The surface covered by this binder was a stretch of exposed strands, bordered by helices and loops, on a pyridoxamine 5'-phosphate oxidase family protein from Actinomycetes. Methionines and aromatic side chains lay there among charged ones. Our target sequence may represent just one domain of that protein.

The target sequence was: MATWTMKQLAAKMRGLDMAMLSTHTSRGHIASRPMSNNGEVDYDGSSHYFTWAESRMAKDIERDAKVSIEFQHGTGGDFLFVQVQGTAQLLTSKNAMKDHWHAELDRWFTDGLDTEGLVMIRVDASRISYWSADGDGQITP

We started from this 68-residue minibinder: MRRRRFRLIRVALETEEELRDYLLSLAYGSEDQPNSTVYRDADGRFYNIDEDTGEIKEIFLASDEDEQ

Here is the predicted structure of the unmutated complex.
């Protein structure tokens, strides 16, 4: 069974609108939370999320940029699990944020891109693992 | 034999949209994030553990209770 290309992985991930983001805490633990994901854009090895600069996850990333992202879809005989190991950056450029904003975020950030203290988390994958009904593998993007 | 005590709070949501909204509120519901972590088990249930108190919320769809 051949390892998926990035395009094949992106096709499997289409429509996934939630991801788990894991960060390192100051006390040496791992903290995770669900994040809104733009499933309308094909995955290309980078993920974009939004938070406040004063949030725990933003502070964790400032201290240690190594993060993981997990995606899950389906159960039983039709399933997909994806784990991304990556490096996070905190970005405040409004132009960069505009390129990655999606409508669901308006519910959580009612002032949109004008939200006080808004930051974008960009995660660039270094290693991607997947498990599915069609097989499993790993991609180094 | 001594039983371990813990506080488990069950959060049953009626729809997948309500479940998704509840889960996202753990990250987006406040700028002041609690010292807590969310886990997902092999059956797809979510657990929110408050690291300061040890309180555990089990978060799931009500239909997954197999009450029929």
């Amino acid at each position: 069974m051949a390892t998926w290309t990035m395009k094949q992985l992106a096709a499997k991930m289409r429509g996934l609108d939630m991801a788990m983001l894991s960060t390192h805490t100051s006390r040496g633990h791992i903290a995770s939370r669900p994040m809104s994901n733009n499933g309308e854009v094909d995955y290309d090895g980078s993920s974009h999320y939004f938070t406040w600069a004063e949030s725990r996850m933003a502070k964790d990333i400032e201290r240690d940029a190594k993060v993981s992202i997990e995606f899950q879809h389906g159960t039983g005989g039709d399933f997909l699990f994806v784990q991304v190991q990556g490096t996070a950056q905190l970005l405040t450029s409004k132009n960069a944020m505009k390129d990655h904003w999606h409508a669901e975020l308006d519910r959580w950030f009612t002032d949109g891109l004008d939200t006080e203290g808004l930051v974008m988390i960009r995660v660039d994958a270094s290693r991607i693992s997947y498990w599915s009904a069609d097989g499993d593998g790993q991609i180094t993007p | 034999m001594r039983r371990r005590r813990f506080r488990l709070i069950r959060v049953a949501l009626e729809t997948e949209e309500e479940l998704r909204d509840y889960l996202l509120s753990l990250a987006y519901g406040s700028e002041d994030q609690p010292n807590s972590t969310v886990y997902r088990d092999a059956d797809g249930r979510f657990y929110n553990i408050d690291e300061d108190t040890g309180e555990i919320k089990e978060i799931f769809l009500a239909s997954d209770e197999d009450e029929q």

All the structures and binding effects that follow were computed, and none was measured. Each round made one or more replacements in the reference, meaning the best design so far. At first that was the starting design, which the calculation could not place confidently on the target.

## Round 1: N35Y

N35Y, in a binder loop, was predicted to leave binding about the same. Tyrosine offered a broad ring in place of a small amide, but neither version had a reliable pose from which to read contacts. We kept the starting design.

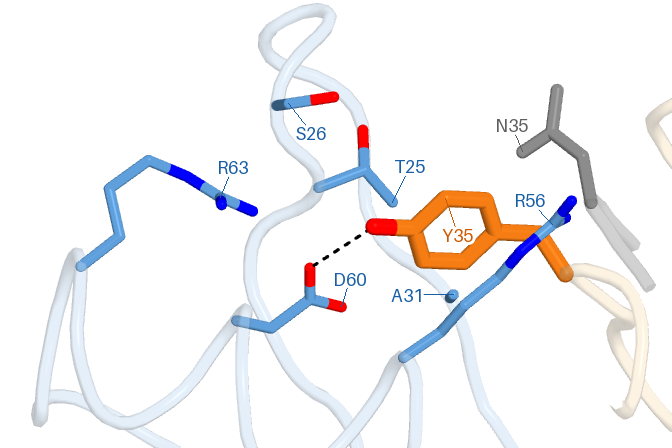
The N35Y replacement is shown with the old side chain in gray, the new one in orange, and target residues, including S26, A31 and R56, in blue. Dashes in these pictures mark polar contacts in a single prediction; the discussion ignores those that don't recur across predictions.

## Round 2: S36Y

S36Y, on the binder's second strand, ranked about level with the reference. Tyrosine generally suits a strand, yet the binder's position on the target remained uncertain, and the serine stayed.

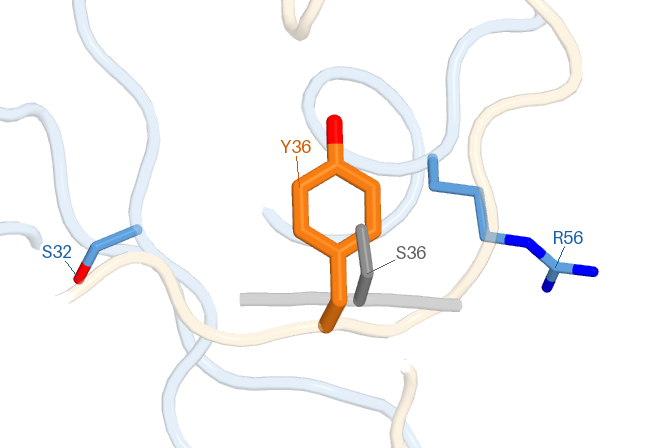
S36Y is shown with target S32 and R56.

## Round 3: T37V

The calculation was essentially indifferent to T37V, one step along that strand. Swapping a hydroxyl for a methyl preserved the branched shape. Where the threonine had no dependable placement, the valine grazed target I30 and S32, but this brought no predicted gain and was not kept.

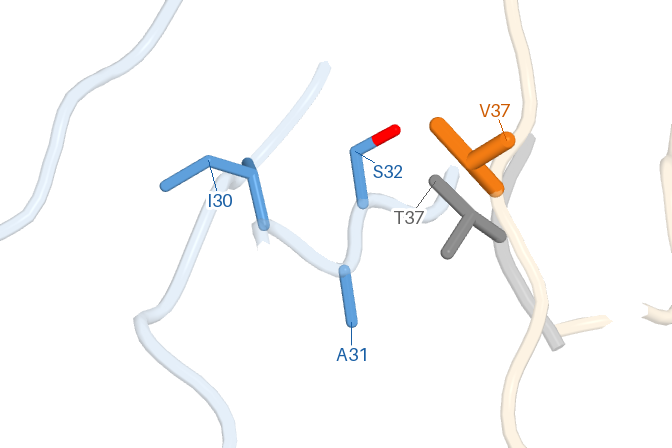
T37V is shown beside target I30, A31 and S32.

## Round 4: L24T

L24T, in the binder's first helix, was predicted to be harmful. Neither design settled into a convincing pose, so contacts could not tell us why. Threonine is less hydrophobic than leucine and less comfortable in a helix, and either property may have mattered. We retained the leucine.

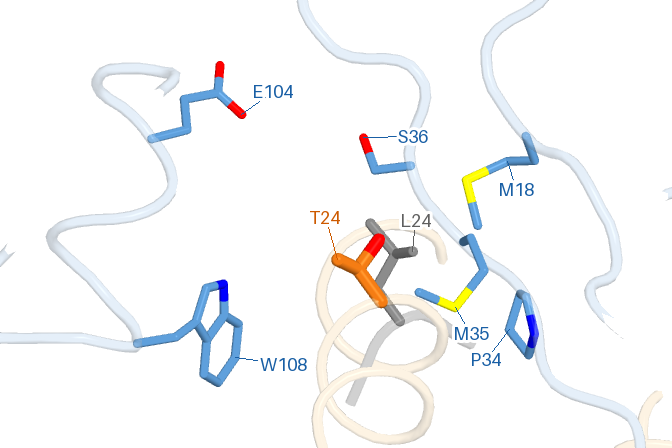
L24T is shown with target residues including M18, M35 and W108.

## Round 5: L23F/G29Y/E31I

L23F/G29Y/E31I ranked lower than the reference and was dropped. It put a phenylalanine into the first helix and bulky, hydrophobic side chains into the following loop. The added bulk produced no reliable pose, and we could not assign the decline to any one replacement.

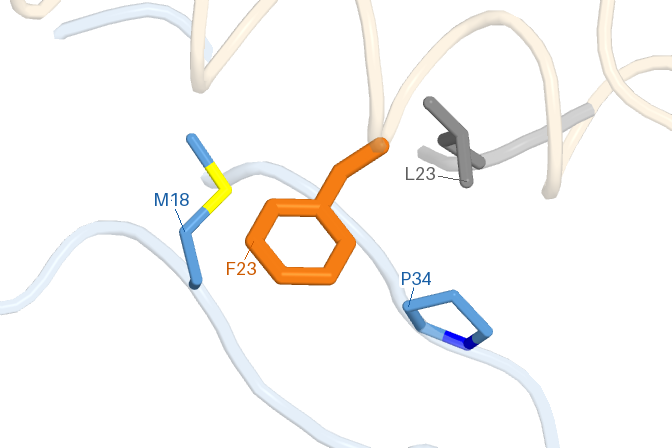
L23F is shown near target M18 and P34, with the old binder laid onto the new pose.

## Round 6: R20L

R20L was expected to give a weaker binder. It removed a long, positively charged side chain from the first helix, along with its capacity for hydrogen bonds. With both poses uncertain, we could not point to a lost partner. The arginine remained.

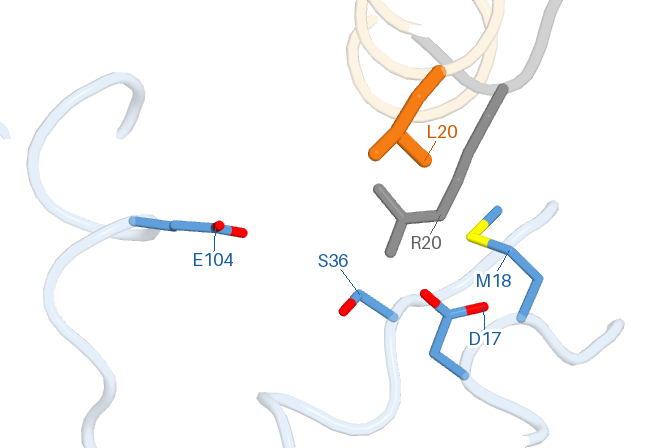
R20L is shown with target D17, M18, S36 and E104.

## Round 7: Y39V

Y39V, on the second strand, was predicted to strengthen binding greatly. The binder now had a definable pose, although the valine itself only brushed target M20. So light a touch hardly explained so large a gain. Perhaps the tyrosine had obstructed docking, or the compact, branched valine suited the strand better. This design became the reference.

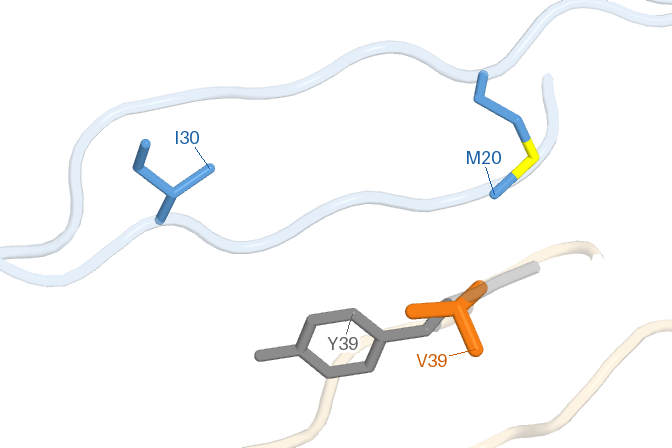
Y39V is shown with target M20 and I30.

## Round 8: E31G/P34E/D43N

The calculation favored E31G/P34E/D43N, all in binder loops, and we carried the set forward. Binder E31 had rested against target W52, whereas the glycine only skimmed target S32. Binder P34 had grazed target R56, and its glutamate successor formed a salt bridge with target R27. Position 43 stayed in faint contact with target Q72 and T75.

Elsewhere, binder Y28 gave up a hydrogen bond to the backbone of target S36 for one to the backbone of target F50, and settled against target T51 and W52. Binder L24 lost its packing with target M18, and binder T37 with target A31. The glycine may have made room for Y28, but no replacement was tested alone.

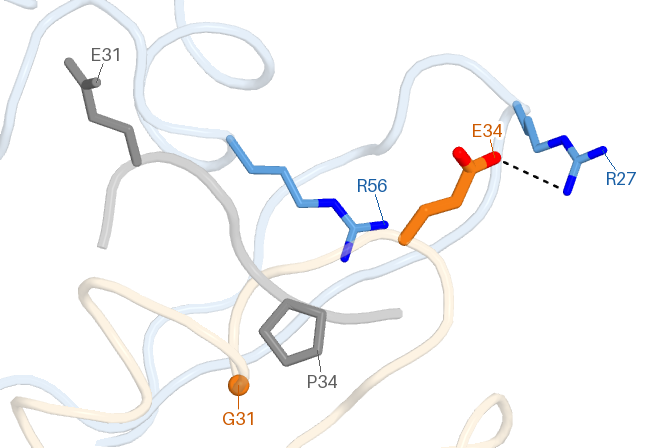
E31G and P34E are shown with target R27 and R56, with the old binder laid onto the new pose.

## Round 9: V11E/E34P/V39R

V11E/E34P/V39R was predicted to be very harmful, and we discarded it. Binder V11, on the first strand, had made no consistent target contact. Restoring proline at 34 removed the partner of target R27, while arginine at 39 put a long, charged group where valine had brushed target M20. The pose became unreliable again, and any of these changes could have contributed.

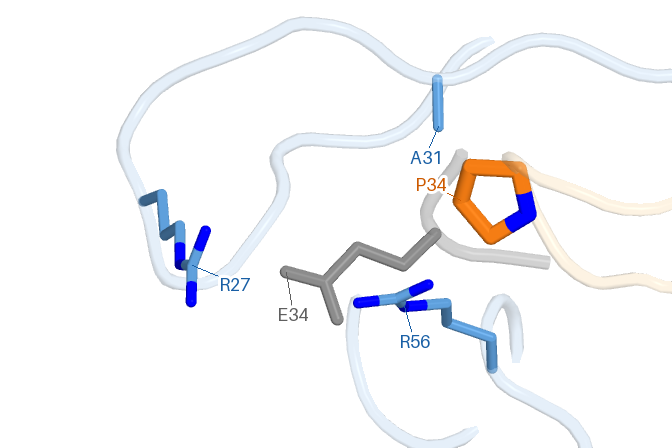
E34P is shown with target R27, A31 and R56.

## Round 10: T53A

T53A ranked higher and became the reference. Neither threonine nor alanine at this loop position touched the target consistently. Binder R40, however, gained packing against target M20. The effect was presumably indirect, perhaps through a small adjustment of the binder's fold.

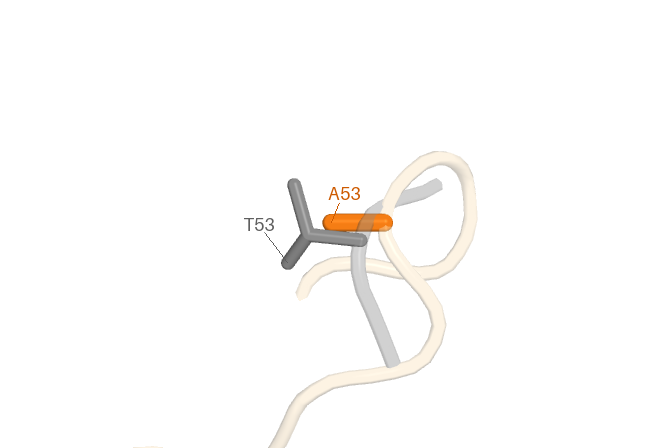
T53A is shown with no target residue close enough to be drawn.

## Round 11: D21A

D21A, in the first helix, was predicted to weaken binding. The aspartate had formed a salt bridge with target R107, while alanine barely reached that arginine and target W108. Alanine is a good helix former, but that apparently could not make up for the missing charge pair. We kept the aspartate.

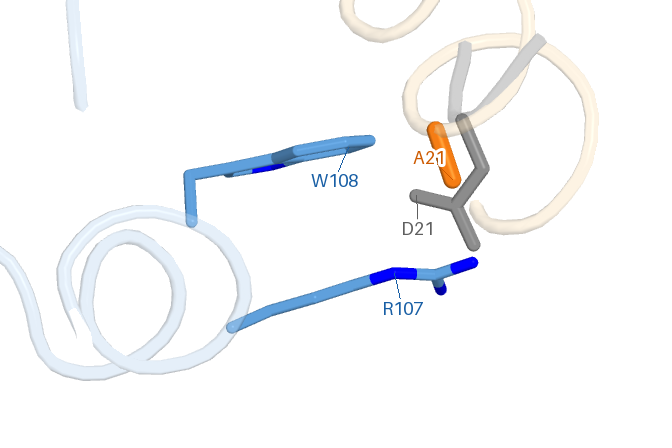
D21A is shown with target R107 and W108.

## Round 12: N35G

N35G was predicted to be helpful and joined the reference. The asparagine had lightly touched target R27, and the glycine lightly touched target R56, so contacts explained little. Glycine permits backbone angles that other residues resist, which may have eased this loop against the target. Tyrosine had made no difference here, though in a design that lacked a settled pose.

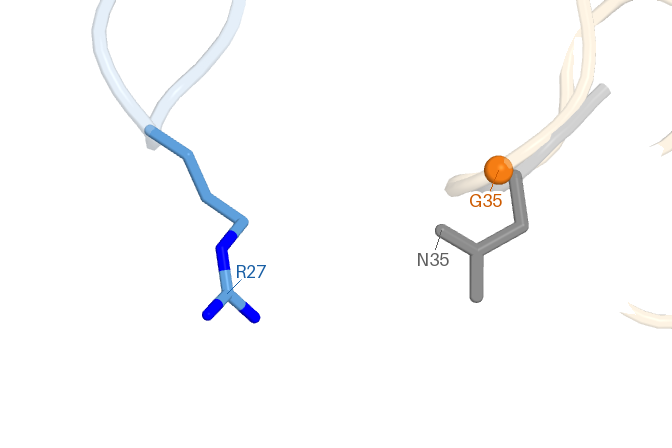
N35G is shown with target R27.

## Round 13: Q33Y

Q33Y, in the same loop, was disfavored by the calculation and was not kept. Both residues hydrogen bonded to target R56 through their backbone. Binder T37 gained packing with target A31, and binder V38 with target R33. Meanwhile binder A27 lost its contact with target P34, and binder Y28 lost its packing with target T51 and its bond to the backbone of target F50. The ring seemed to shift the fit without adding a contact of its own.

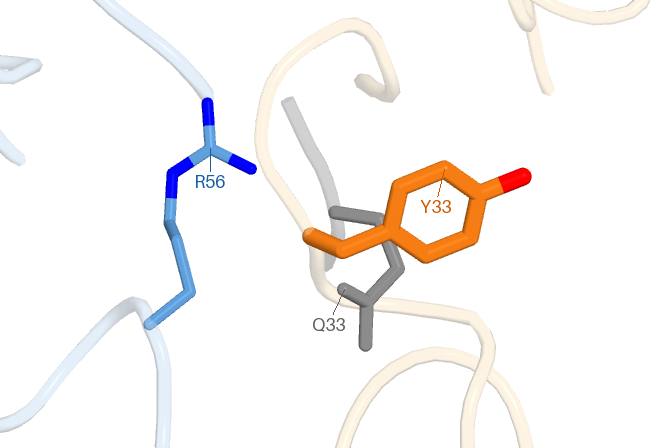
Q33Y is shown with target R56.

## Round 14: R20Y/A27E/F46Y

R20Y/A27E/F46Y ranked far lower, leaving the reference unchanged. Binder R20 had formed salt bridges with target D17 and E104 and a hydrogen bond with target S36. Tyrosine merely lay against target M18 and E104. Binder A27 had fitted against target R33 and P34, whereas glutamate met target M35 and M57. On the third strand, binder F46 had packed against target M20 and P34, which tyrosine only grazed, along with target M18.

Binder E34 gained a hydrogen bond to target S26, but binder Y28 lost its hold on target F50 and T51, and binder D32 its bond to the backbone of target M57. Losing the salt bridges and placing a charge among methionines both looked costly, though this round could not separate them.

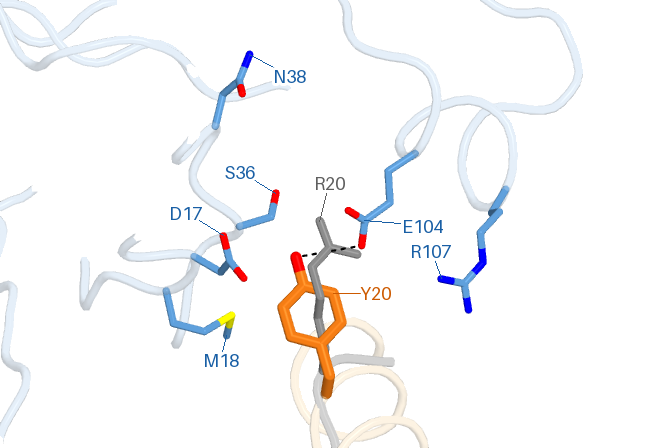
R20Y is shown with target residues including D17, M18, S36 and E104.

## Round 15: Q33K

Q33K was predicted to be harmless but no improvement, so the glutamine stayed. The backbone hydrogen bond to target R56 survived. Binder E34 gained a hydrogen bond to target S26 and a salt bridge with target R56, while approaching the like charge of target D60.

Binder A27 and Y28 lost the same contacts as with Q33Y, so those losses alone did not dictate the ranking. The new polar contacts may have compensated, or a flexible side chain may simply have suited this position better than a ring.

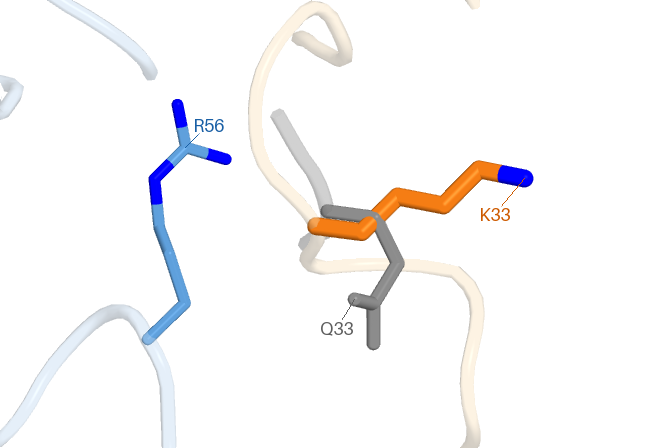
Q33K is shown with target R56.

## Round 16: V38Y

We expected a weaker binder from V38Y, on the second strand, because it ranked lower. Valine had packed against target M20 and P34 while its backbone paired with that of target S32. Tyrosine preserved these contacts and added packing with target S32 and R33, but another backbone hydrogen bond to target S32 disappeared, as did binder D32's packing against target M57. The ring was probably too bulky for this close approach, and we kept the valine.

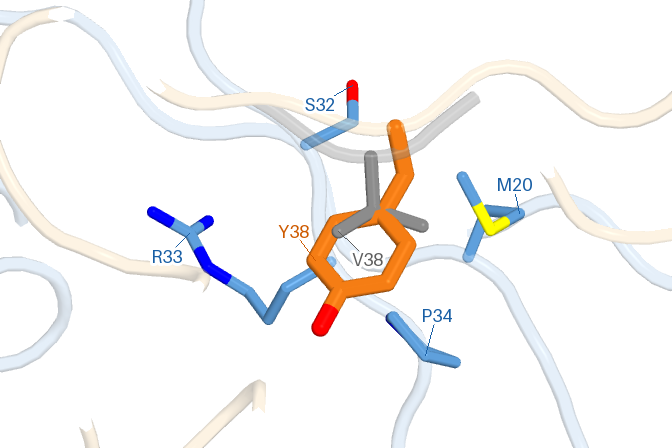
V38Y is shown with target M20, S32, R33 and P34.

## Round 17: E14D

E14D made no appreciable difference to the ranking and was not adopted. It shortened a loop side chain while preserving its charge. Neither version made a lasting target contact, which fitted the neutral result.

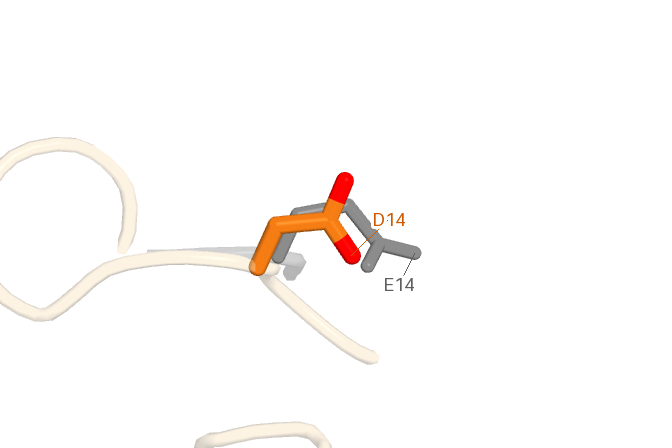
E14D is shown without target residues, as none is near enough.

## Round 18: G44L

G44L, on the third strand, was predicted to weaken binding sharply, and the glycine stayed. Glycine had just touched target Q72, and leucine only brushed target Q72 and T75. Binder D32 and T37 gained packing with target R33 and A31, respectively, but binder E34 approached the like charge of target D60. Binder A27 and Y28 again lost their contacts with target P34, F50 and T51.

Similar shifts had been tolerated with Q33K, so they did not explain the size of the drop. The binder may have needed glycine's backbone freedom here.

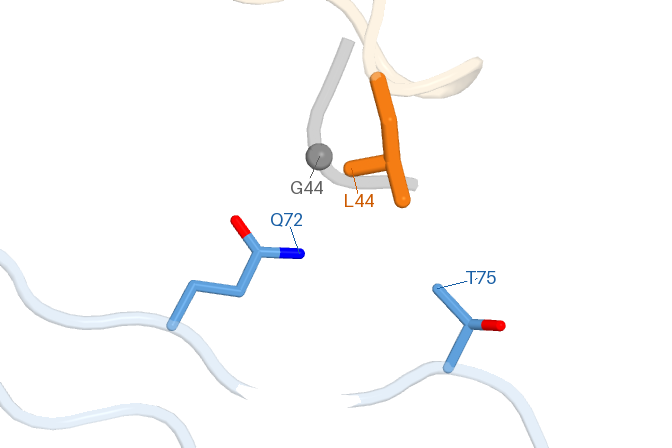
G44L is shown with target Q72 and T75.

## Round 19: F46Y

F46Y on its own ranked about the same as the reference and was not carried forward. Tyrosine still packed against target M20 but lost phenylalanine's contact with target P34. Binder R40 gained hydrogen bonds to target Q72 and to the backbones of target M18 and E70, perhaps balancing that loss. This suggested that the large decline in round 14 involved R20Y, A27E or the combination, rather than F46Y alone.

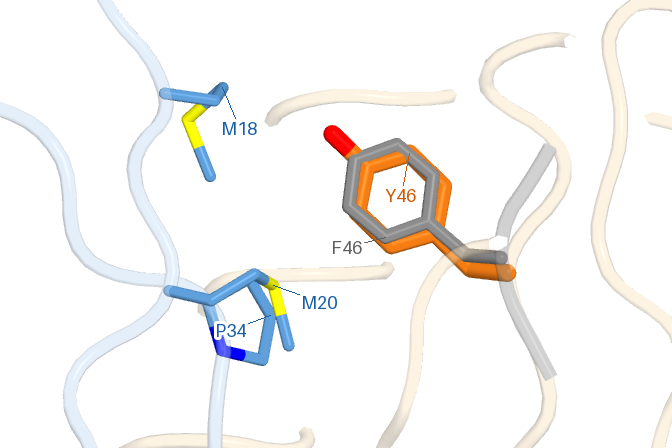
F46Y is shown with target M18, M20 and P34.

## What the predictions favored

The best design came from round 12 and carried E31G/P34E/N35G/Y39V/D43N/T53A. It ranked far higher than the start and had a confidently predicted interface.

Its sequence was: MRRRRFRLIRVALETEEELRDYLLSLAYGSGDQEGSTVVRDANGRFYNIDEDAGEIKEIFLASDEDEQ

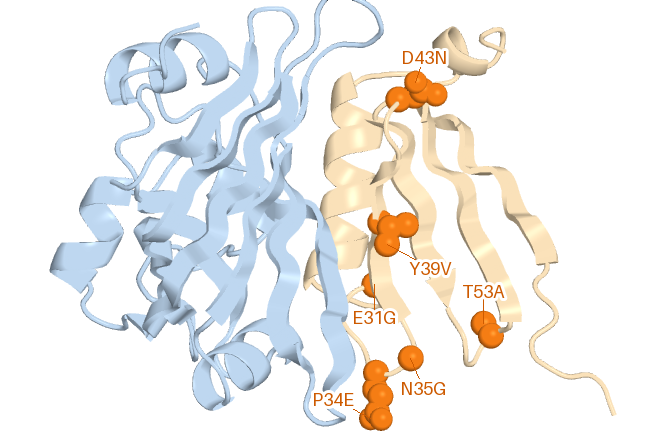
The whole final complex is shown with the target in pale blue, the binder in pale orange, and side chains that differ from the start as orange spheres.

The predictions favored a binder helix with a hydrophobic face and matching charges beside it. Binder L23, L24 and A27 together covered target M18, P34 and M35, while binder L24, S25 and Y28 met target W108. The aromatic Y28 also reached target W52 and F109 and hydrogen bonded to the backbone of target F50. Binder R20 supplied a positive charge for target D17 and E104, and the acidic E17 and D21 paired with target R107. Replacing R20, D21 or L24 individually was disfavored, while several other contacts were never tested alone.

In the following loop, the modelled interface used binder D32 and E34 as acidic partners for target R33 and R27, with backbone hydrogen bonds to target R56. Binder T37 and V38 hydrogen bonded to target S32, and binder V38, R40 and F46 covered target M20. The calculation preferred compact valines at binder 38 and 39, glycines at 35 and 44, and alanine at 53, and accepted either phenylalanine or tyrosine at 46.

What the predictions argued against was removing the helix's charge pairs or adding bulk where the fit was already close, particularly tyrosine at binder 33, 38 or 39 and leucine at 44.